# A nanobody against an XRE-family helix-turn-helix protein

The target is an Actinomycetes transcriptional regulator with an XRE-family helix-turn-helix domain. All structures and binding changes described here come from computer prediction, not from measurement.

Target sequence: MADAPSPALSPEETGVDGLSQFGARVREFRKARGLTQHQLAETAGIDRKTINRIENTRYSPTLTNVFAIADALEIPANKLL

Starting nanobody: QVQLQESGGGLVQPGGSLRLSCAASGSTSSINYMGWYRQVPGKERELVATISRRGHANFADSARGRFTISRGNAKNTVYLQMNNLKPEDTAVYYCWSVSYSDIDDHTWGQGTQVTVSS

Structure prediction before any mutation:
């Protein structure tokens, strides 16, 4: 199953990689717009601790979170995924 | 290919007001956020205020309550109304914009000097 040079990833590792990429994109798009995490949270209607956890891969965002964040950034949601 | 042109800077006494304007031209349909940064010599640029295409405004703590930001009907012009100005507001003010489709697609104006001095 595993093949060099790309060993197979477990479902947990694949899920963590996807969450990490999402969090990084949220952070990069937020910073590019000059927003603090607090300001993004206020605009998205999401608790500020939740935004911090999403960006740092400590929380798996709901679909509602994904769309609310994209709407607050005023970008298509697919730019985050 | 967005170009930004600022106006409205100048010399003002403490407690006074100024209104900065910034007009965007070129590929303006892609502009998402616009706003203002400022820079004091020897320091990095710092955010003052931003405004989204839909008109959502955000402010640095130093500007909150004293400054307002608005965007013209065509979304291509941004205004910064600065009230109750203080000597620490002295800086070069840069208009700034970013594209909604690309993280790295942002543009800076040439800057306009604001000087607050008695």
């Amino acid at each position: 199953m595993a093949d060099a040079p790309s060993p197979a990833l477990s479902p947990e590792e694949t899920g963590v990689d996807g969450l990490s990429q999402f969090g990084a994109r949220v952070r990069e798009f937020r910073k590019a717009r000059g927003l603090t995490q607090h300001q993004l949270a206020e605009t998205a209607g999401i608790d500020r601790k939740t935004i911090n956890r999403i960006e740092n891969t400590r929380y798996s965002p709901t679909l509602t979170n994904v769309f609310a964040i994209a709407d607050a950034l005023e970008i298509p949601a697919n730019k985050l995924l | 290919q967005v170009q930004l042109q600022e106006s409205g800077g100048g010399l003002v006494q403490p407690g006074g007001s100024l209104r900065l304007s910034c007009a965007a031209s070129g590929s303006t349909s892609s502009i998402n956020y616009m706003g203002w940064y400022r820079q004091v010599p020897g320091k990095e640029r710092e955010l003052v205020a931003t405004i989204s295409r839909r008109g959502h405004a955000n402010f640095a703590d130093s500007a909150r309550g004293r400054f307002t930001i608005s965007r013209g009907n065509a979304k291509n012009t941004v205004y910064l109304q600065m009230n109750n100005l203080k000597p620490e507001d002295t800086a070069v003010y840069y208009c700034w914009s970013v594209s909604y489709s690309d993280i790295d697609d942002h543009t800076w104006g040439q800057g306009t000097q604001v000087t607050v001095s008695s």

Residues are numbered sequentially along each chain, not by an antibody scheme.

The starting design sits around the target's Arg33 and Glu74. The binder's Asn32 and Tyr33, in CDR1, both meet Arg33. In CDR2, Ser52, Arg53 and Arg54 hydrogen-bond to target Glu74, and Arg54 forms a salt bridge with target Asp71. CDR3 covers the target helix running from Glu28 to Arg33. This is the first working design.

## 1. Y33M and H56K

Together, Y33M and H56K are predicted to render the binder far less sticky toward the target. The binder's Tyr33 rests against target Arg33 and Leu35 and hydrogen-bonds to the Ala72 backbone, while His56 in CDR2 only grazes the target. The variant has no reliable placement. Losing the ring is a plausible cause, but the mutations are not separated.

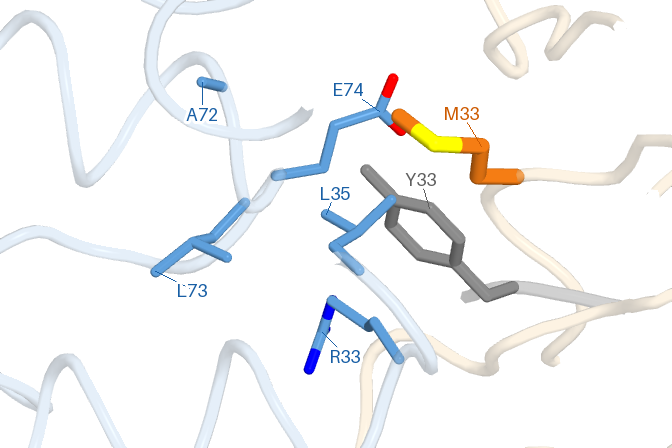
Y33M, old side chain gray and new orange, with target Arg33, Leu35 and Ala72 in blue. Dashes in these pictures mark polar contacts in a single prediction; the text counts only contacts that most of the models share.

## 2. N58R

In silico, the N58R variant's affinity falls far below the working design's. Asn58 in CDR2 lies against target Leu35 and Gln39. With arginine no convincing complex forms, perhaps because this spot suits a compact, neutral side chain.

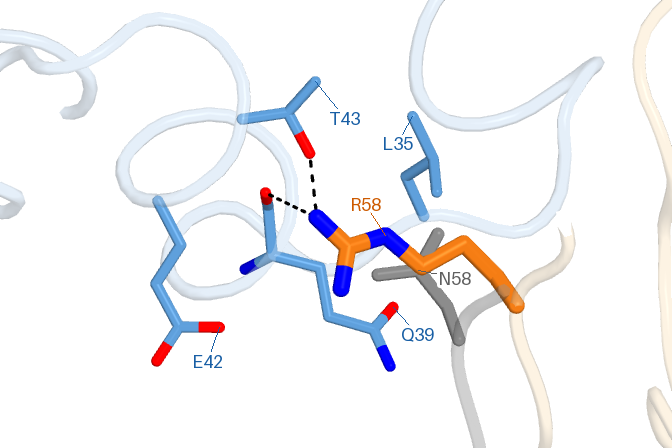
N58R near target Leu35, Gln39, Glu42 and Thr43.

## 3. N58D and Y100K

N58D with Y100K is expected to leave the binder much less able to bind. Aspartate keeps asparagine's shape but brings a charge toward target Leu35. Lysine replaces a CDR3 tyrosine that only brushes the target around Ile75 and Pro76. The docking becomes uncertain, and either charge could be responsible.

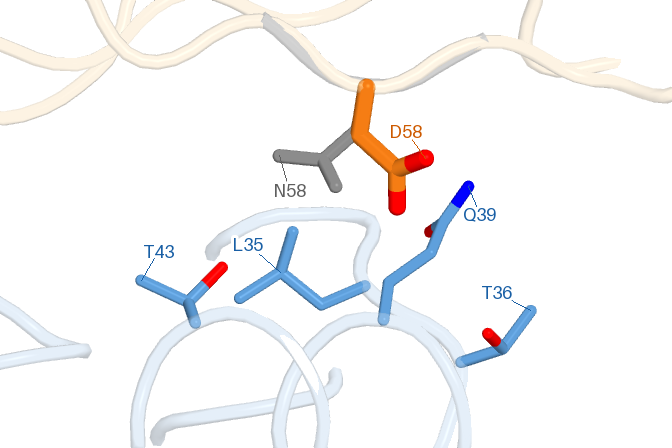
N58D laid onto the earlier pose, with target Leu35, Thr36 and Gln39.

## 4. N58L and I103H

Were the binder to take on N58L and I103H, the predicted result would be a large loss of binding. Leucine removes the amide at binder position 58, and histidine replaces a CDR3 isoleucine lying against target Glu28 and Phe29. No dependable arrangement emerges. Positive, negative and nonpolar replacements for Asn58 have all accompanied losses, though only arginine appears alone.

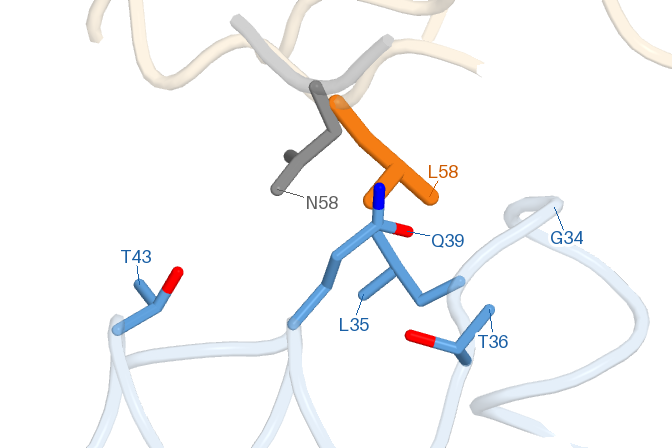
N58L laid onto the earlier pose, with target Leu35, Gln39 and Thr43.

## 5. N32R and R54S

With N32R and R54S, the modelled grip on the target loosens. The binder's Asn32 hydrogen-bonds to target Arg33 and the Glu74 backbone, so arginine here could repel Arg33. Serine cannot make Arg54's salt bridge to target Asp71. Either mutation might explain why this candidate finds no settled position.

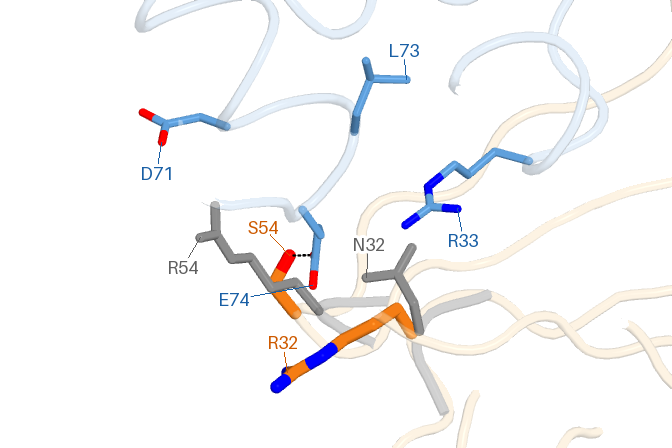
N32R and R54S with target Arg33, Asp71 and Glu74.

## 6. I103K

Computationally, the binder carrying I103K binds comparably to the working design, which is retained. Lysine gives up the contact with target Glu28 and Phe29, and the binder's Phe59 and Ser99 lose backbone hydrogen bonds. Its Tyr100, however, settles against target Ile75. The isoleucine appears dispensable.

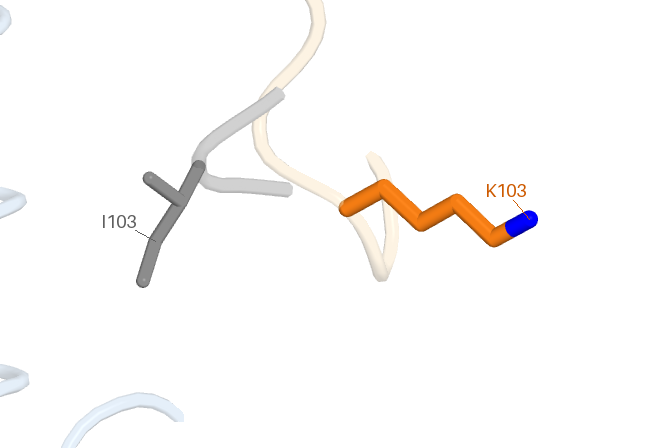
I103K with the old binder laid onto the new pose and no target residue near enough to draw.

## 7. S52E and Y100D

S52E and Y100D are predicted to make the binder far less sticky. The binder's Ser52 hydrogen-bonds to target Glu74, and Tyr100 also lies near that residue. Both mutations put negative charge beside a carboxylate, so repulsion may be why no stable placement is found.

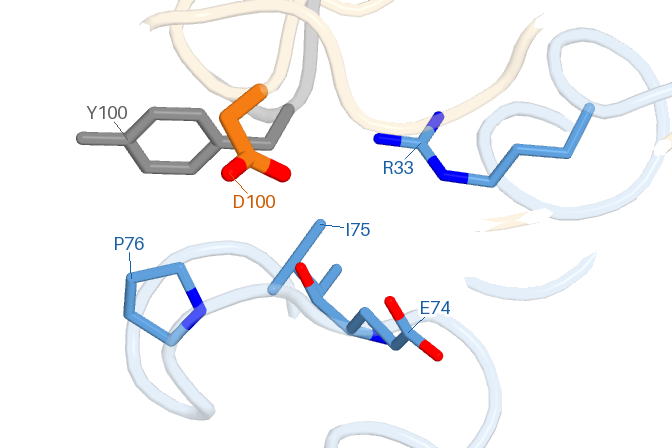
Y100D laid onto the earlier pose, with target Arg33, Glu74, Ile75 and Pro76.

## 8. S52T and I103V

In silico, affinity declines steeply with S52T and I103V, and the binding mode becomes unclear. Threonine keeps the hydroxyl that serves target Glu74 but adds a methyl group, while valine shortens the side chain facing target Phe29. Since binder position 103 tolerates lysine, crowding at 52 is the likelier, though unproven, cause.

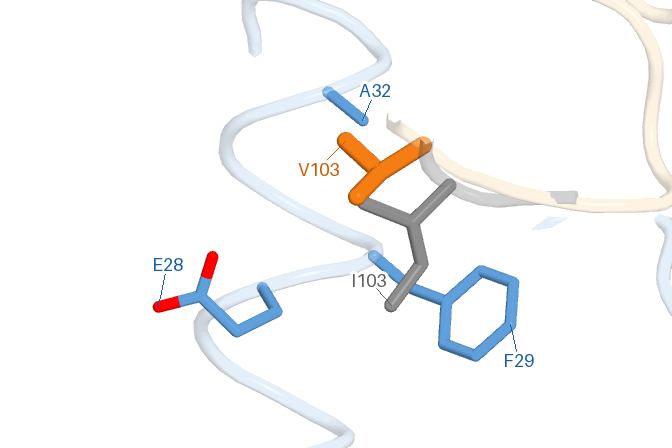
I103V laid onto the earlier pose, with target Glu28, Phe29 and Ala32.

## 9. I103L

I103L is expected to leave the binder about as able to bind as before and is not adopted. Leucine makes no consistent target contact, and the binder's Ser99 and Ser101 lose backbone hydrogen bonds to target Arg33 and Lys79. This edge of CDR3 seems able to shift at little cost.

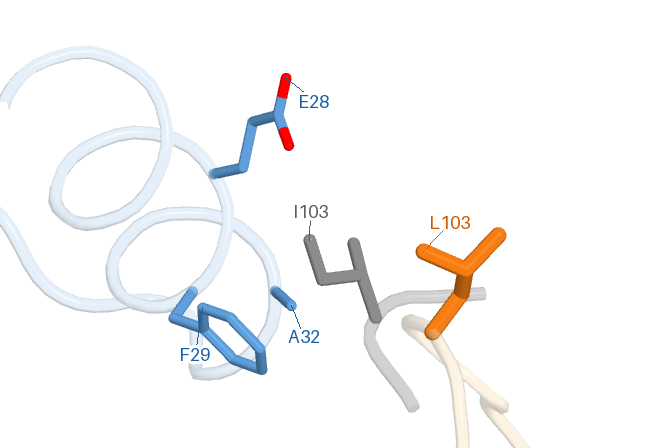
I103L with target Glu28, Phe29 and Ala32.

## 10. Y33H

Were the binder to take on Y33H, a large loss of binding would be expected. Histidine is aromatic, but smaller and more polar than tyrosine, and probably a poorer partner for target Leu35 and the aliphatic stem of Arg33. The complex is no longer well defined.

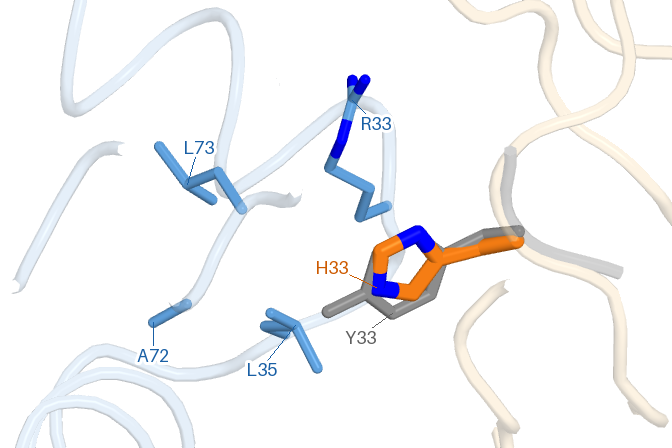
Y33H with target Arg33, Leu35, Ala72 and Leu73.

## 11. N32Q

The predicted grip of the N32Q variant loosens greatly, leaving no trustworthy placement. Glutamine offers the same amide one carbon farther out. The hydrogen bonds to target Arg33 and the Glu74 backbone thus seem to depend on asparagine's exact reach.

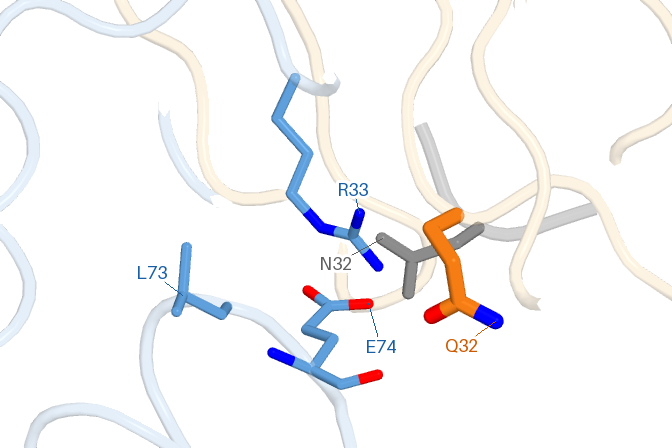
N32Q with target Arg33, Leu73 and Glu74.

## 12. W96E

Computationally, W96E compares very unfavorably with the working design. Trp96 in CDR3 covers target Ala32 and Arg33. Glutamate could in principle pair with that arginine, yet no credible complex appears, suggesting that nonpolar cover matters more here than opposite charge.

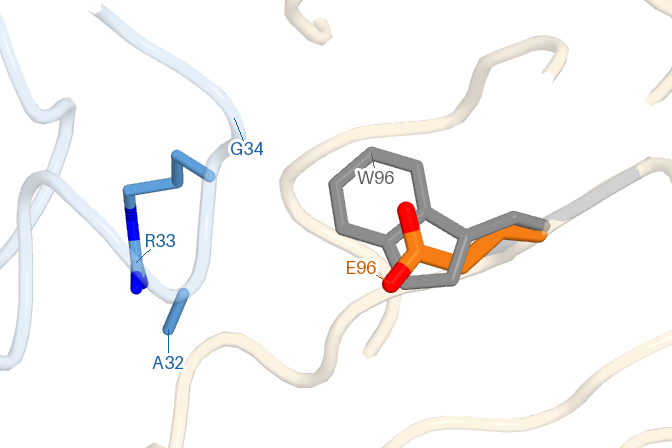
W96E laid onto the earlier pose, with target Ala32, Arg33 and Gly34.

## 13. Y33P

Y33P is predicted to render the binder far less sticky, with no clear docking position. Proline removes the ring lying against target Arg33 and Leu35. It also restricts the backbone, which may disturb the binder's neighboring Asn32.

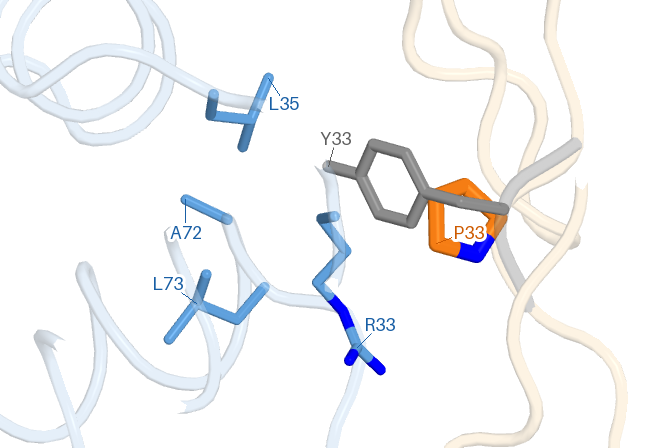
Y33P with target Arg33, Leu35, Ala72 and Leu73.

## 14. Y33F and D102S

In silico, affinity improves with Y33F and D102S, and this candidate becomes the working design. Phenylalanine loses the hydrogen bond to target Ala72 but stays against Arg33 and Leu35, so the ring seems to be what matters. In CDR3, Ser102 hydrogen-bonds through its backbone to target Arg33, whereas aspartate had no lasting contact.

The binder's Asn32 and His56 gain hydrogen bonds to the target's Leu73 backbone and Thr43, respectively, while Ser101 releases target Lys79. Neither mutation can be credited alone.

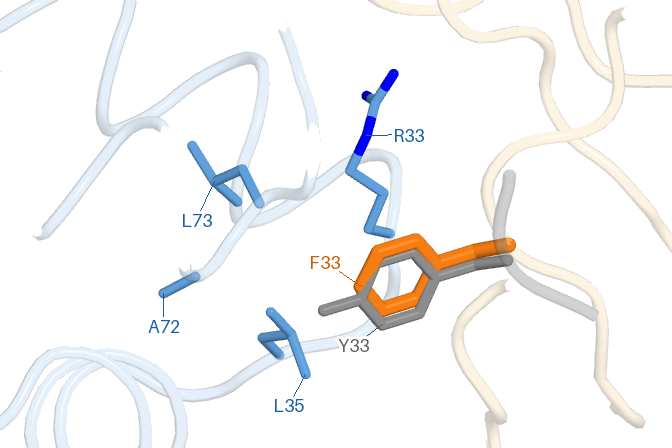
Y33F with target Arg33, Leu35, Ala72 and Leu73.

## 15. N32V and R53K

N32V with R53K is expected to leave the binder much less able to bind, and its placement becomes doubtful. Valine cannot make Asn32's side-chain hydrogen bonds. Binder Arg53 holds target Glu74 through its backbone, which lysine retains, so suspicion falls mainly on the valine.

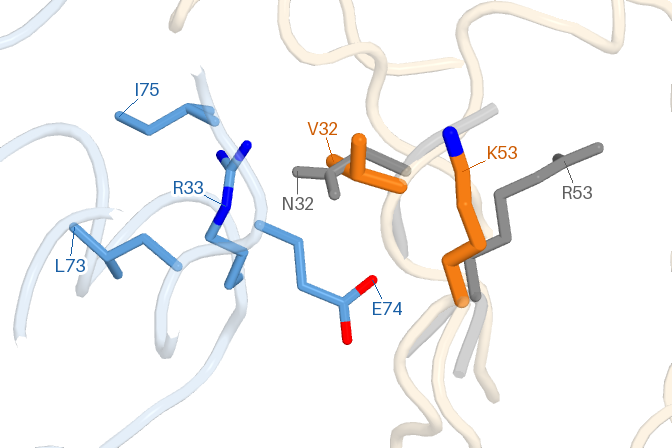
N32V and R53K with target Arg33, Leu73 and Glu74.

## 16. V98I and Y100I

Were the binder to take on V98I and Y100I, the predicted result would be better binding, so both are carried forward. In CDR3, position 98 shifts from target Arg33 to Ala32, and position 100 trades contact with Glu74 for a light touch on Arg33, Glu74 and Pro76. Binder Ser101 meets target Lys79, but the new hydrogen bonds of Asn32 and His56 disappear, as does His106's contact with target Ala32. These contacts do not clearly explain the gain.

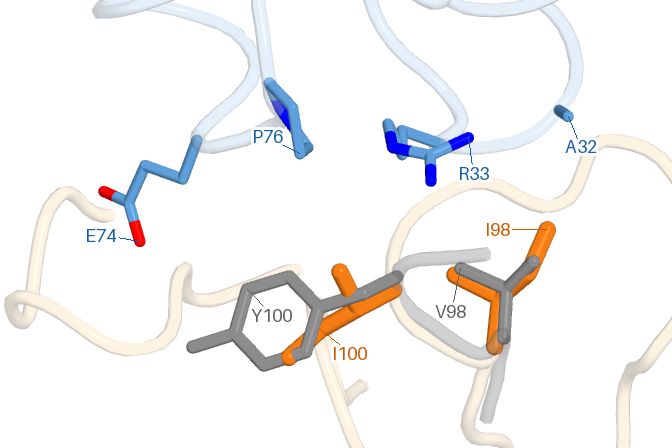
V98I and Y100I with target Ala32, Arg33, Glu74 and Pro76.

## 17. W96F

The modelled grip of the W96F variant tightens, and it becomes the working design. Phenylalanine only skims target Ala32 and Arg33, where tryptophan pressed on Arg33. The binder's Thr50 now hydrogen-bonds to the target's Arg33 backbone and meets Gly34, and Asn32 regains the Leu73 backbone, although Ser101 leaves Lys79. The smaller ring may let the binder seat more closely while keeping the site nonpolar.

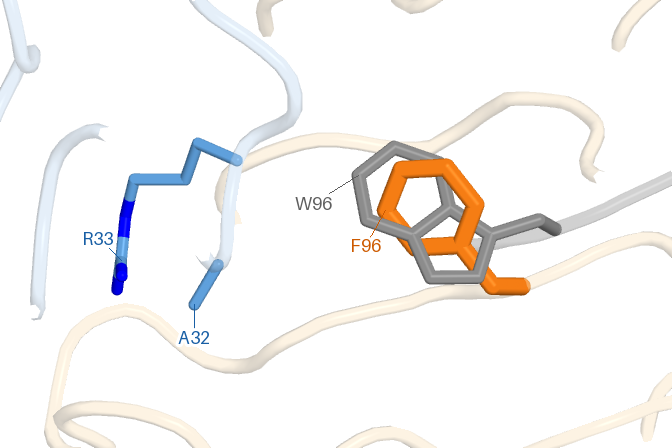
W96F with target Ala32 and Arg33.

## 18. S52L and I100L

Computationally, the binder carrying S52L and I100L binds far less well than the working design and has no secure placement. Leucine at 52 cannot hydrogen-bond to target Glu74, and leucine at 100 reshapes a side chain that now rests on target Ile75 and Pro76. Every replacement of Ser52 accompanies a large loss, though none is tested alone.

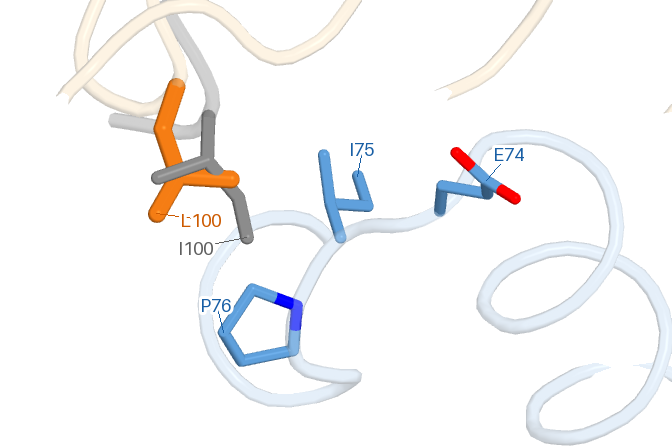
I100L with target Glu74, Ile75 and Pro76.

## The best design

Candidate 17 is the best overall, combining Y33F, W96F, V98I, Y100I and D102S. It is predicted to bind far better than the starting design, with a confidently modelled interface.

Final nanobody: QVQLQESGGGLVQPGGSLRLSCAASGSTSSINFMGWYRQVPGKERELVATISRRGHANFADSARGRFTISRGNAKNTVYLQMNNLKPEDTAVYYCFSISISSIDDHTWGQGTQVTVSS

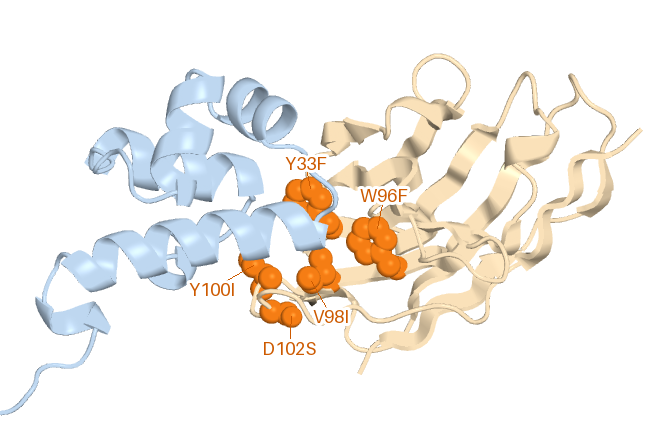
The final complex, target pale blue and binder pale orange, with side chains changed from the start as orange spheres.

## What this target wants

The predictions favor a binder that surrounds the target's Arg33 and Glu74. Around Arg33, they favor a nonpolar six-membered ring at binder position 33, phenylalanine over tryptophan at 96, and hydrogen bonds from Thr50 and the CDR3 backbone. Asn32 links the two target residues and seems to need its short amide.

At Glu74, the favored designs keep the binder's small Ser52 and its Arg54, which also pairs with target Asp71. They keep Asn58 against target Leu35 and Gln39. Isoleucines at binder positions 98 and 100 and serine at 102 belong to improved designs, but only as parts of paired changes. Position 103 tolerates lysine or leucine.

The predictions argue against histidine or proline at binder position 33, glutamine at 32, arginine at 58 and glutamate at 96. Less certainly, they disfavor enlarging Ser52 or placing acidic side chains near target Glu74.